Side-chain substitutions in a minibinder against a DUF309 protein

The target is a DUF309 domain-containing protein from Alicyclobacillaceae, possibly a single domain of it.

Target sequence: MDEQVREFVRLFNEEQDFYECHELFELAWKAESEEPLKSFYKAMVQVATAQFKLNQGYMRGFRKLYGYAFGVLESLPDVYQGIDMARLRREWTAQLHRLPEADRIEEGTFRQHGLDYLQLRVQESGL

Starting binder, 65 residues: MTKKERRRQIFLEFAQAIEEDDYDGLLRRVRELSRRTGTPEDEEEDVRTAKRWMYIIFDVEEYVQ

Here is the predicted structure of the unmutated complex.
Amino acid sequence: MDEQVREFVRLFNEEQDFYECHELFELAWKAESEEPLKSFYKAMVQVATAQFKLNQGYMRGFRKLYGYAFGVLESLPDVYQGIDMARLRREWTAQLHRLPEADRIEEGTFRQHGLDYLQLRVQESGL
Amino acid sequence: MTKKERRRQIFLEFAQAIEEDDYDGLLRRVRELSRRTGTPEDEEEDVRTAKRWMYIIFDVEEYVQ
């Protein structure tokens, strides 16, 4: 698994620092010229930004980001860059289906609606 | 305001832009923030950052150069 991807996973899972996730993969996206890797970086920025929006209470923004990124995530192999993409797609879709119908909720209250942040699963050799 | 703090504030401004579909208003607010808190060079960099984020985060292609 690439060092940049390993750091993204750490920021996402351990720190839940979705702003820094976006900073990291924006740089990777800018430097990358080859597909599907360039599109992967962008889609993952959108996943992280959706998690940021979840805590802010911006449900409309979360839904838009899902709409932008999901097709790219769907087009990738089930394991890509060492990440279980199939699981990510399922869990992000489940998160979307559990979102409150309102466009906005109070900041910091999303867990009261039965939600939590996503966790990325690393699929290395033997898995 | 530090460069890191300005970038984070710009990112927070994106919450309103996506909710309202008002990307011209976002760019105006970014310029206003940068004028209050930075230099002319910072303003142009902040605008380029916002335009790049419009594309990478929101799929807004109209501002990409």
């Amino acid at each position: 698994m690439d060092e940049q991807v390993r750091e993204f996973v750490r920021l996402f899972n351990e720190e839940q620092d979705f702003y820094e996730c976006h900073e990291l993969f924006e740089l990777a996206w800018k430097a990358e010229s080859e597909e599907p890797l360039k599109s992967f970086y962008k889609a993952m920025v959108q996943v992280a930004t959706a998690q940021f929006k979840l805590n802010q209470g911006y449900m409309r923004g979360f839904r838009k980001l899902y709409g932008y990124a999901f097709g790219v995530l769907e087009s990738l192999p089930d394991v890509y860059q060492g990440i279980d993409m199939a699981r990510l797609r399922r869990e992000w879709t489940a998160q979307l289906h559990r979102l409150p119908e309102a466009d906005r909720i109070e900041e910091g209250t999303f867990r009261q609606h039965g939600l939590d942040y996503l966790q990325l699963r690393v699929q290395e050799s033997g898995l | 305001m530090t460069k890191k703090e300005r970038r984070r504030q710009i990112f927070l401004e994106f919450a309103q832009a996506i909710e309202e579909d008002d990307y011209d208003g976002l760019l105006r607010r970014v310029r206003e923030l940068s004028r209050r808190t930075g230099t002319p060079e910072d303003e142009e960099e902040d605008v380029r950052t916002a335009k790049r984020w419009m594309y990478i985060i929101f799929d807004v292609e109209e501002y990409v150069q």

The site on the target is mostly helical. It includes acidic residues (Glu20, Glu23, Glu26), basic ones (Lys30, Lys42, Lys53, Arg60, Lys64) and aromatic rings (Tyr19, His22, Trp29, Phe52, Tyr58, Tyr68). The binder faces it with helices 1 and 3 and the adjoining loops. All structures and binding outcomes here are computed predictions, and none comes from an experiment.

Each mutant is made from, and compared with, the template, meaning the best design so far. The starting binder is the first template.

Mutant 1. Lys4, in binder helix 1, only grazes the target's Glu20. What does K4N do?

Result: The calculation has no real preference, and the template stays. Asn4 merely brushes the target's Tyr19, while binder Arg8 gains salt bridges to the target's Asp17 and Glu20. Position 4 appears to be peripheral.

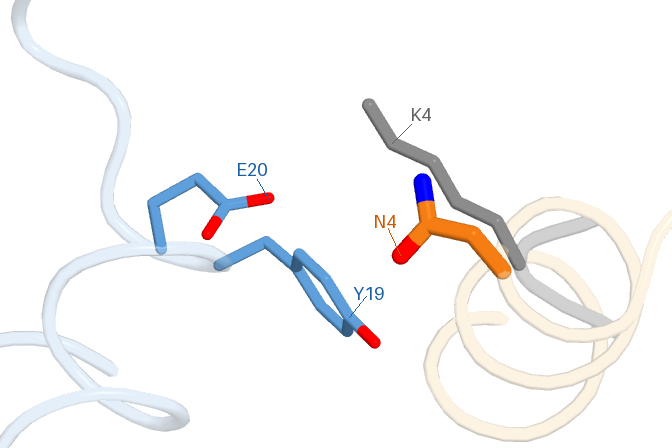
K4N is shown with the old side chain in gray, the new one in orange, and target residues Tyr19 and Glu20 in blue. The close-ups each come from a single predicted structure, whose polar contacts are dashed; only those that persist from model to model count as bonds in the text.

Mutant 2. Binder Asp59, in the loop after helix 3, forms a salt bridge with the target's Lys42, hydrogen-bonds to its Gln46 and rests against its Tyr68. How does D59N fare?

Result: It is favored by the calculation and becomes the template. Asn59 hydrogen-bonds to both Lys42 and Gln46 and stays against Tyr68, and binder Lys4 gains a salt bridge to target Glu20. A neutral amide may keep the polar partners while costing less to remove from water than a carboxylate.

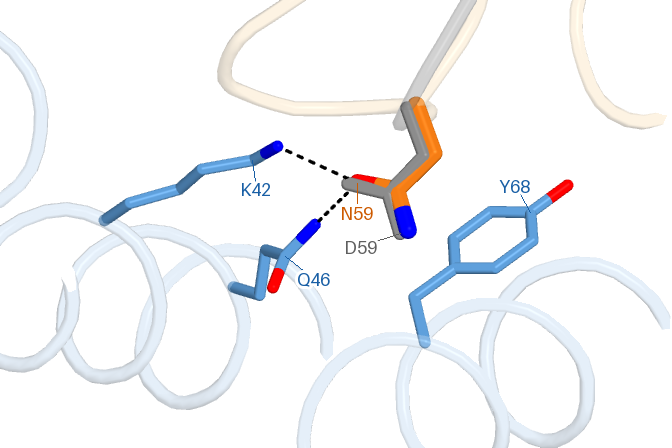
D59N appears beside the target's Lys42, Gln46 and Tyr68.

Mutant 3. Binder Asn59 now links the target's Lys42 and Gln46 next to Tyr68. What happens when N59Q lengthens it by one methylene?

Result: By the model, the mutant is less likely to bind, so Asn59 stays. Gln59 still touches Tyr68 but loses both hydrogen bonds, and some packing is lost elsewhere. The longer chain probably carries the amide past its partners.

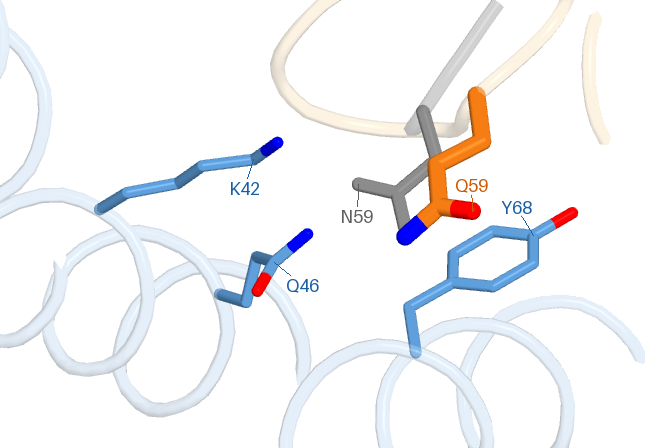
N59Q is shown with target residues Lys42, Gln46 and Tyr68.

Mutant 4. Ile56, in binder helix 3, lies against the target's Glu26, Trp29 and Lys42, and its backbone hydrogen-bonds to Gln46. Does changing to its isomer, I56L, matter?

Result: The calculation favors it, and Leu56 joins the template. Leucine keeps those packing partners and also reaches target Val45. Its backbone now bonds to Lys42, as does that of binder Tyr55. Branching one carbon farther from the backbone seems to fit this patch better.

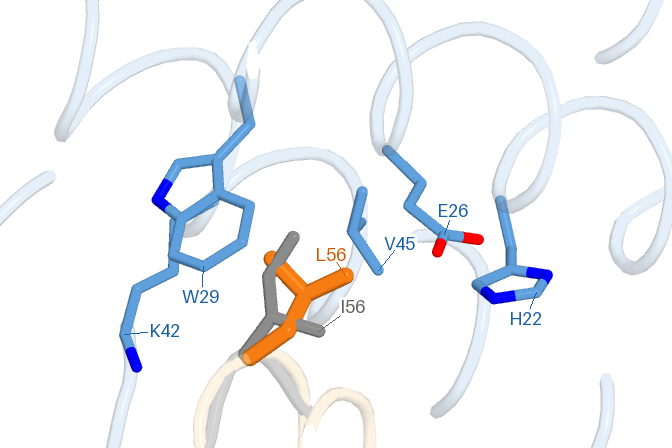
I56L is drawn among the target's Glu26, Trp29, Lys42 and Val45.

Mutant 5. Binder Leu56 sits among the target's Glu26, Trp29, Lys42 and Val45. What follows from placing a positive charge there with L56K?

Result: The mutant is far less likely to bind, by the model, and is dropped. Lys56 keeps only Trp29 and the backbone bond to Lys42, and its binder neighbors Trp53 and Tyr55 lose contacts too. The patch probably needs nonpolar bulk, despite the charged residues around it.

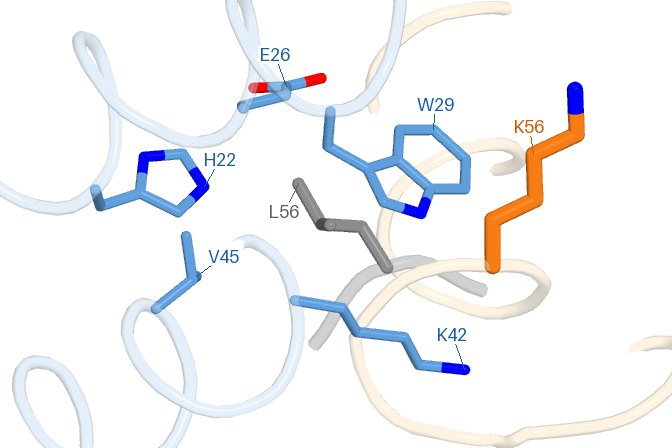
L56K is drawn among the target's Glu26, Trp29, Lys42 and Val45.

Mutant 6. In binder helix 1, Arg7 pairs with the target's Glu23 and Glu26, while Ile18 touches its Gly61 and Lys64 and makes backbone hydrogen bonds to Arg60 and Lys64. Binder Asn59 bonds to target Lys42 and Gln46. How do R7M, I18L and N59L fare together?

Result: They are strongly disfavored by the calculation, and none is kept. The model cannot place the binder reliably, so no new contacts can be described. Removing polar anchors in separate parts of the site is a plausible cause, but the blame cannot be divided.

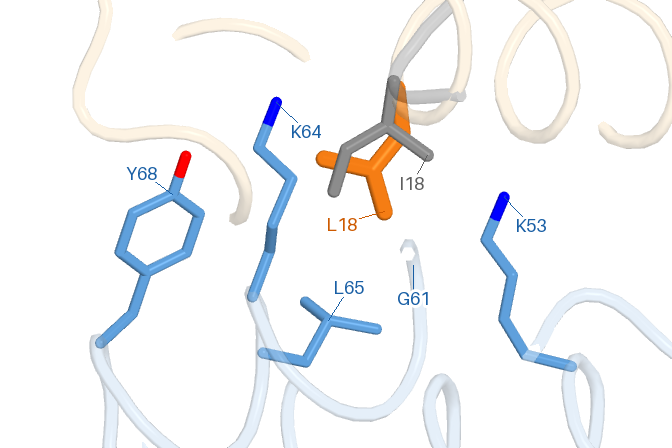
I18L is shown near the target's Lys53, Gly61, Lys64, Leu65 and Tyr68.

Mutant 7. Leu12, in binder helix 1, leans on the target's Phe52. What is the effect of L12I?

Result: By the model, binding is about as likely as before, and Leu12 is retained. Ile12 leaves Phe52 and only skims target Gln56, which suggests that this particular contact with Phe52 contributes little.

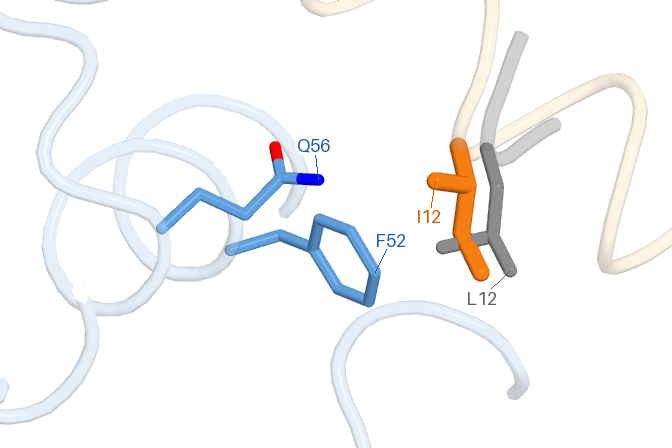
L12I appears beside the target's Phe52 and Gln56.

Mutant 8. Phe11, in binder helix 1, nestles against the target's Tyr19, His22 and Phe52. How does F11L compare?

Result: The calculation disfavors it, leaving the template unchanged. Leu11 reaches only Tyr19. Binder Leu12 also loses target Phe52, and binder Glu19 loses a salt bridge to target Lys53. A flat ring probably spans this aromatic cluster in a way that leucine cannot.

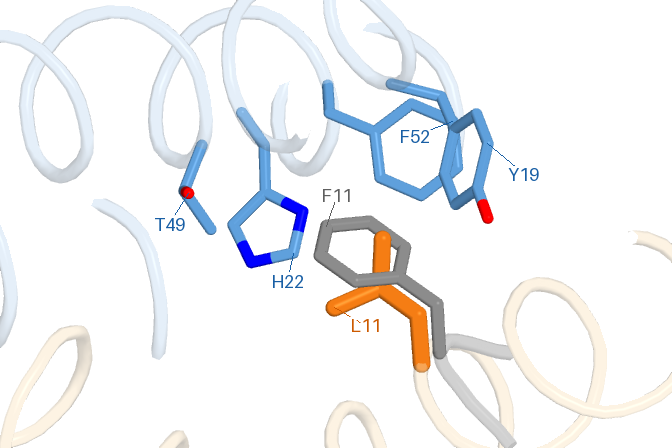
F11L is shown with the target's Tyr19, His22, Thr49 and Phe52.

Mutant 9. With binder Leu12 still against the target's Phe52, what does the much larger side chain of L12W do?

Result: Binding becomes less likely, by the model, and the substitution is set aside. Trp12 lies on target Gln56 instead of Phe52. Some contacts appear elsewhere, but binder Ile57 loses target His22. Since isoleucine gave up Phe52 without penalty, the bulk of tryptophan is the likelier problem.

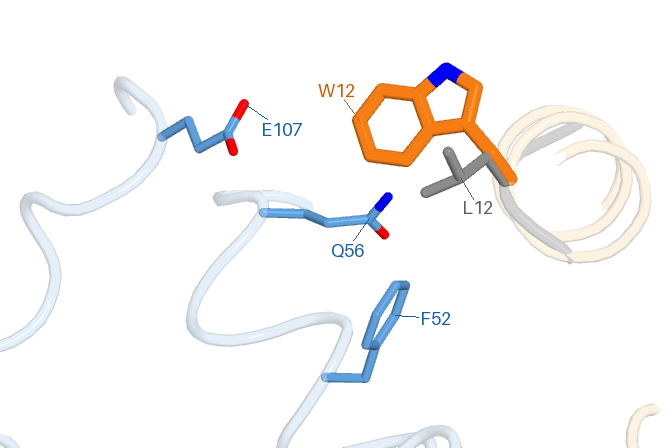
L12W appears with the target's Phe52, Gln56 and Glu107.

Mutant 10. In binder helix 3, Arg52, Tyr55 and Leu56 all touch the target's Trp29. Arg52 also pairs with target Glu26 while lying near the like-charged Lys30, and Leu56 reaches target Val45. What comes of combining R52E, Y55V and L56N?

Result: The combination is disfavored by the calculation and is not carried forward. Glu52 pairs with Lys30 but sits near the negative Glu26, Val55 hardly reaches the target, and Asn56 keeps only Trp29 and a backbone bond to target Lys42. Thinner packing and repulsion from Glu26 may both contribute.

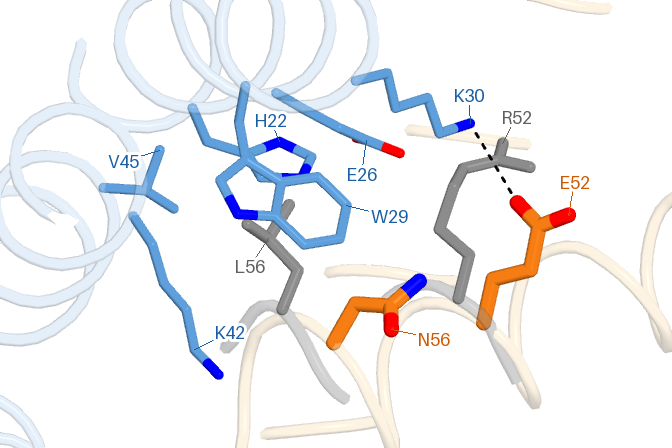
L56N and R52E are shown with the target's Glu26, Trp29, Lys30, Lys42 and Val45.

Mutant 11. Binder Arg7 forms salt bridges with the target's Glu23 and Glu26. What does R7M do on its own?

Result: The model makes this mutant less likely to bind, so Arg7 remains. Met7 loses both salt bridges and only grazes target Tyr19. Methionine is long and flexible like arginine, so the missing positive charge is the probable cause.

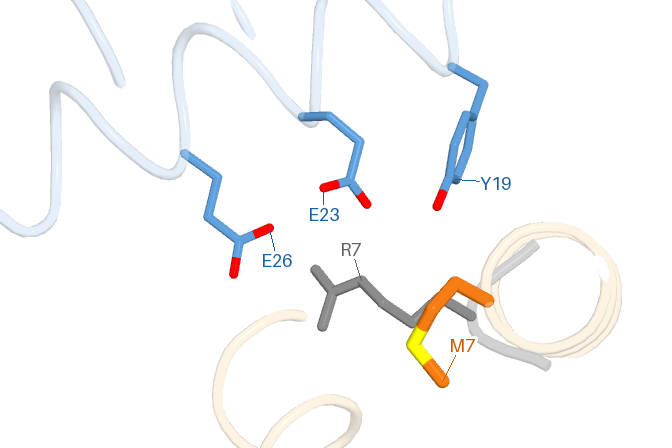
R7M is drawn near the target's Tyr19, Glu23 and Glu26.

Mutant 12. Trp53, in binder helix 3, both hydrogen-bonds to and presses against the target's His22 and Glu26. How does W53S fare?

Result: It is disfavored by the calculation, and the template stands. Ser53 makes only faint contact with His22. Serine can form hydrogen bonds, but it is probably too short to reach these partners.

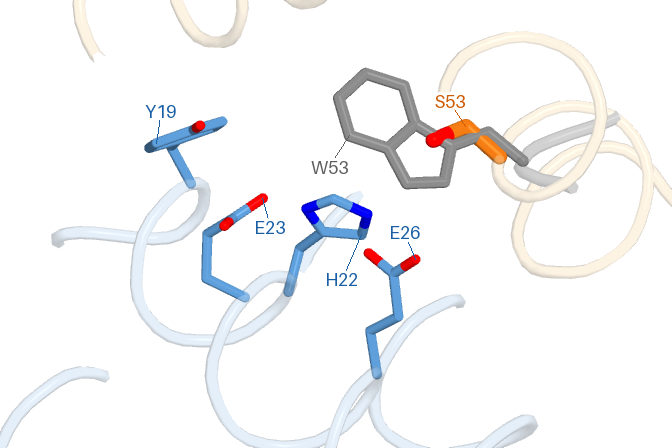
W53S is shown with the target's Tyr19, His22, Glu23 and Glu26.

Mutant 13. Binder Phe11 contacts the rings of the target's Tyr19, His22 and Phe52. What happens with the small, branched side chain of F11V?

Result: This mutant is less likely to bind, by the model, and Phe11 is kept. Val11 touches Tyr19 and Phe52 but misses His22, and binder Ala15 and Glu19 lose their bonds to target Lys53. Together with F11L, this suggests that hydrophobicity alone does not replace the ring.

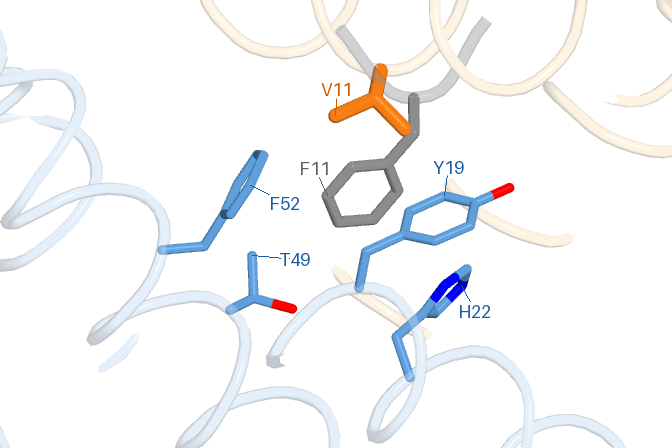
F11V appears among the target's Tyr19, His22, Thr49 and Phe52.

Mutant 14. Binder Lys4 and Arg52 pair with the target's Glu20 and Glu26, respectively, and binder Phe11 sits in the aromatic cluster. What is the joint effect of K4R, F11D and R52E?

Result: The calculation disfavors them heavily, and all are discarded. Arg4 preserves the salt bridge, but Asp11 makes only glancing contacts, and Glu52 again pairs with target Lys30 while lying close to Glu26. A carboxylate in place of the ring is a likely contributor, although this mutant does not isolate it.

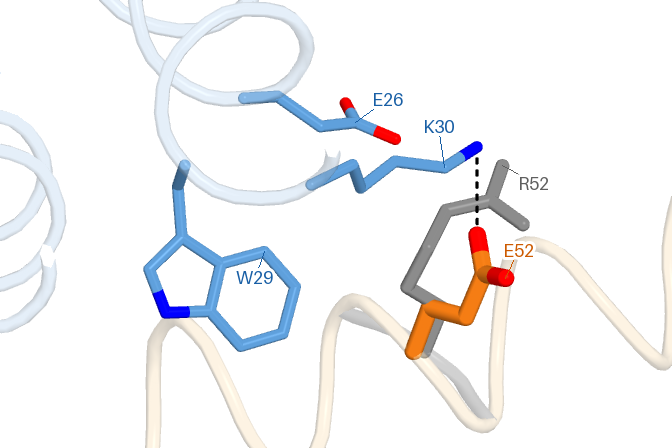
R52E is shown beside the target's Glu26, Trp29 and Lys30.

Mutant 15. Phe58, at the end of binder helix 3, rests on the target's Leu65 and Tyr68. What does trimming it with F58A do?

Result: The mutant is far more likely to bind, by the model, and becomes the template. Ala58 scarcely touches Tyr68. Binder Ile57 gains target Val45, binder Arg7 settles against target Glu23, and binder Glu19 gains a backbone bond to target Lys64, while binder Ile18 loses contacts. These shifts do not readily explain so large a gain, though the ring may have crowded the interface.

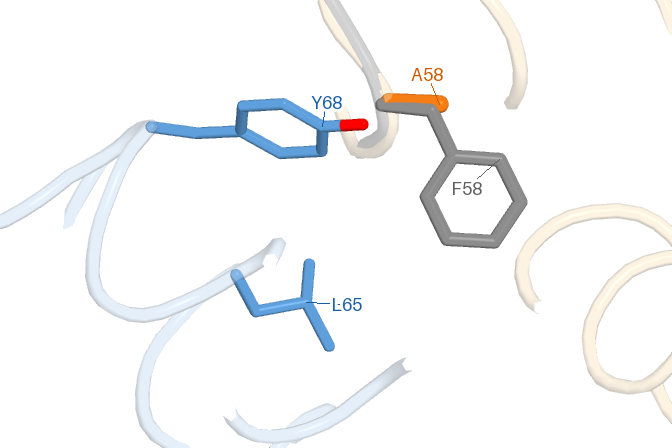
F58A appears next to the target's Leu65 and Tyr68.

Mutant 16. Binder Ile18 now touches target Lys53 and makes a backbone bond to Lys64. Binder Trp53 hydrogen-bonds to target His22 and Glu26, and binder Tyr55 lies on target Trp29. How do I18M, W53N and Y55L fare together?

Result: The calculation favors the set, and all three enter the template. Met18 spreads across the target's Lys53, Lys64, Leu65 and Tyr68, perhaps using room vacated by binder Phe58. Asn53 keeps the hydrogen bond to His22 that serine lacked, and Leu55 keeps Trp29 and a backbone bond to target Lys42. No single substitution can be credited.

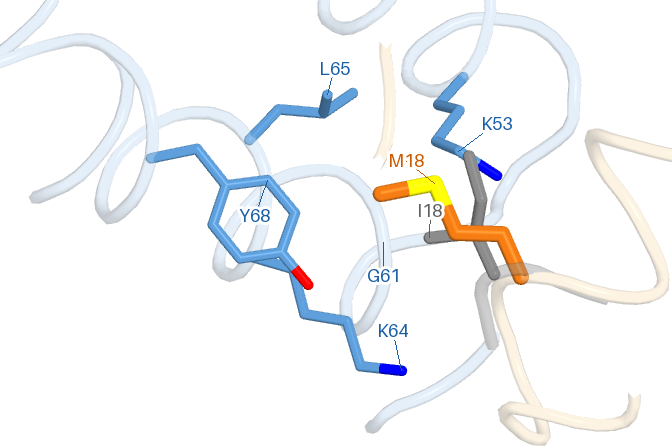
I18M is shown with the target's Lys53, Gly61, Lys64, Leu65 and Tyr68.

Mutant 17. Binder Arg8, in helix 1, touches target Tyr19 and shares a backbone hydrogen bond with it. Binder Glu19 pairs with the target's Lys53, lies on Tyr58 and hydrogen-bonds to Arg60 and Gly61, while binder Glu20 just brushes Arg60. What do R8Q, E19L and E20D do?

Result: By the model, binding is far less likely, and the template is unchanged. Gln8 keeps Tyr19 without the hydrogen bond, and Asp20 has no lasting contact. Leu19 meets the target's Tyr58, Arg60 and Asp103 but loses the bonds to Lys53 and Gly61. Losing that carboxylate in a basic region may matter most, though it is not tested alone.

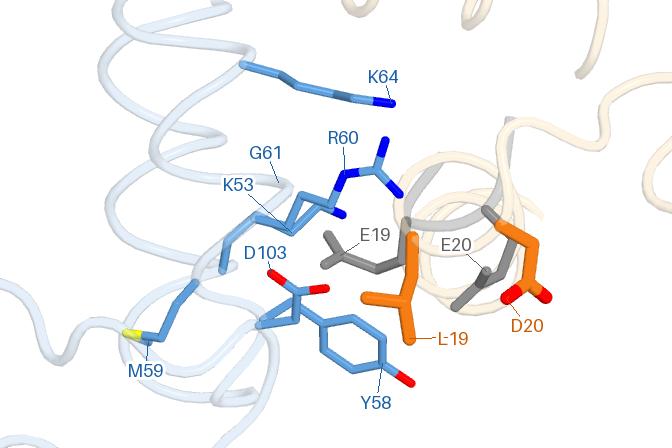
E19L and E20D are drawn with the target's Lys53, Tyr58, Arg60, Gly61 and Asp103.

The best design overall is mutant 16, which carries I18M, W53N, Y55L, I56L, F58A and D59N. The calculation strongly favors it over the starting binder, and its interface is predicted with confidence.

Final binder: MTKKERRRQIFLEFAQAMEEDDYDGLLRRVRELSRRTGTPEDEEEDVRTAKRNMLLIANVEEYVQ

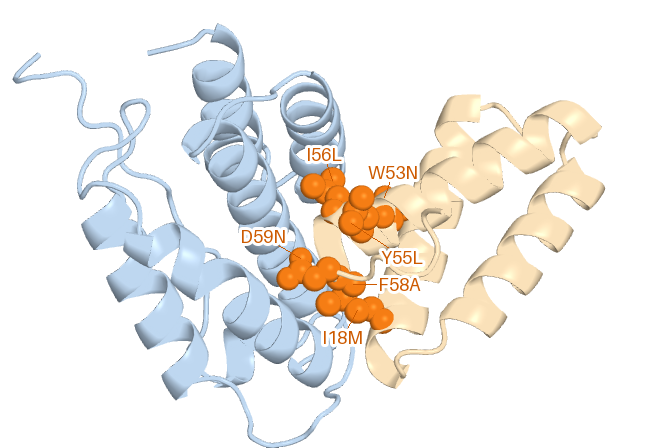
The final complex is shown with the target in pale blue, the binder in pale orange, and side chains that differ from the start as orange spheres.

On binder helix 1, the predictions favor a positive arginine at position 7 for the target's Glu23 and Glu26, and a phenyl ring at 11 for its Tyr19, His22 and Phe52. Acidic residues at 19 and in the loop at 21 complement the target's Lys53, Arg60 and Lys64, although position 19 is varied only in combination and 21 not at all. Position 4 seems tolerant, and 12 accepts leucine or isoleucine.

On helix 3 and the following loop, they favor leucine at 56 against the target's Trp29 and Val45, a small residue at 58, and asparagine at 59 to link its Lys42 and Gln46. Position 53 appears to need a side chain that can hydrogen-bond to target His22. Binder Met18, Asn53 and Leu55 are supported only as a group.

The predictions argue against aliphatic replacements at 11, tryptophan at 12, serine at 53, lysine at 56, phenylalanine at 58, a longer amide at 59 and loss of the charge at 7. Glutamate at 52 is also suspect, though it occurs only alongside other substitutions.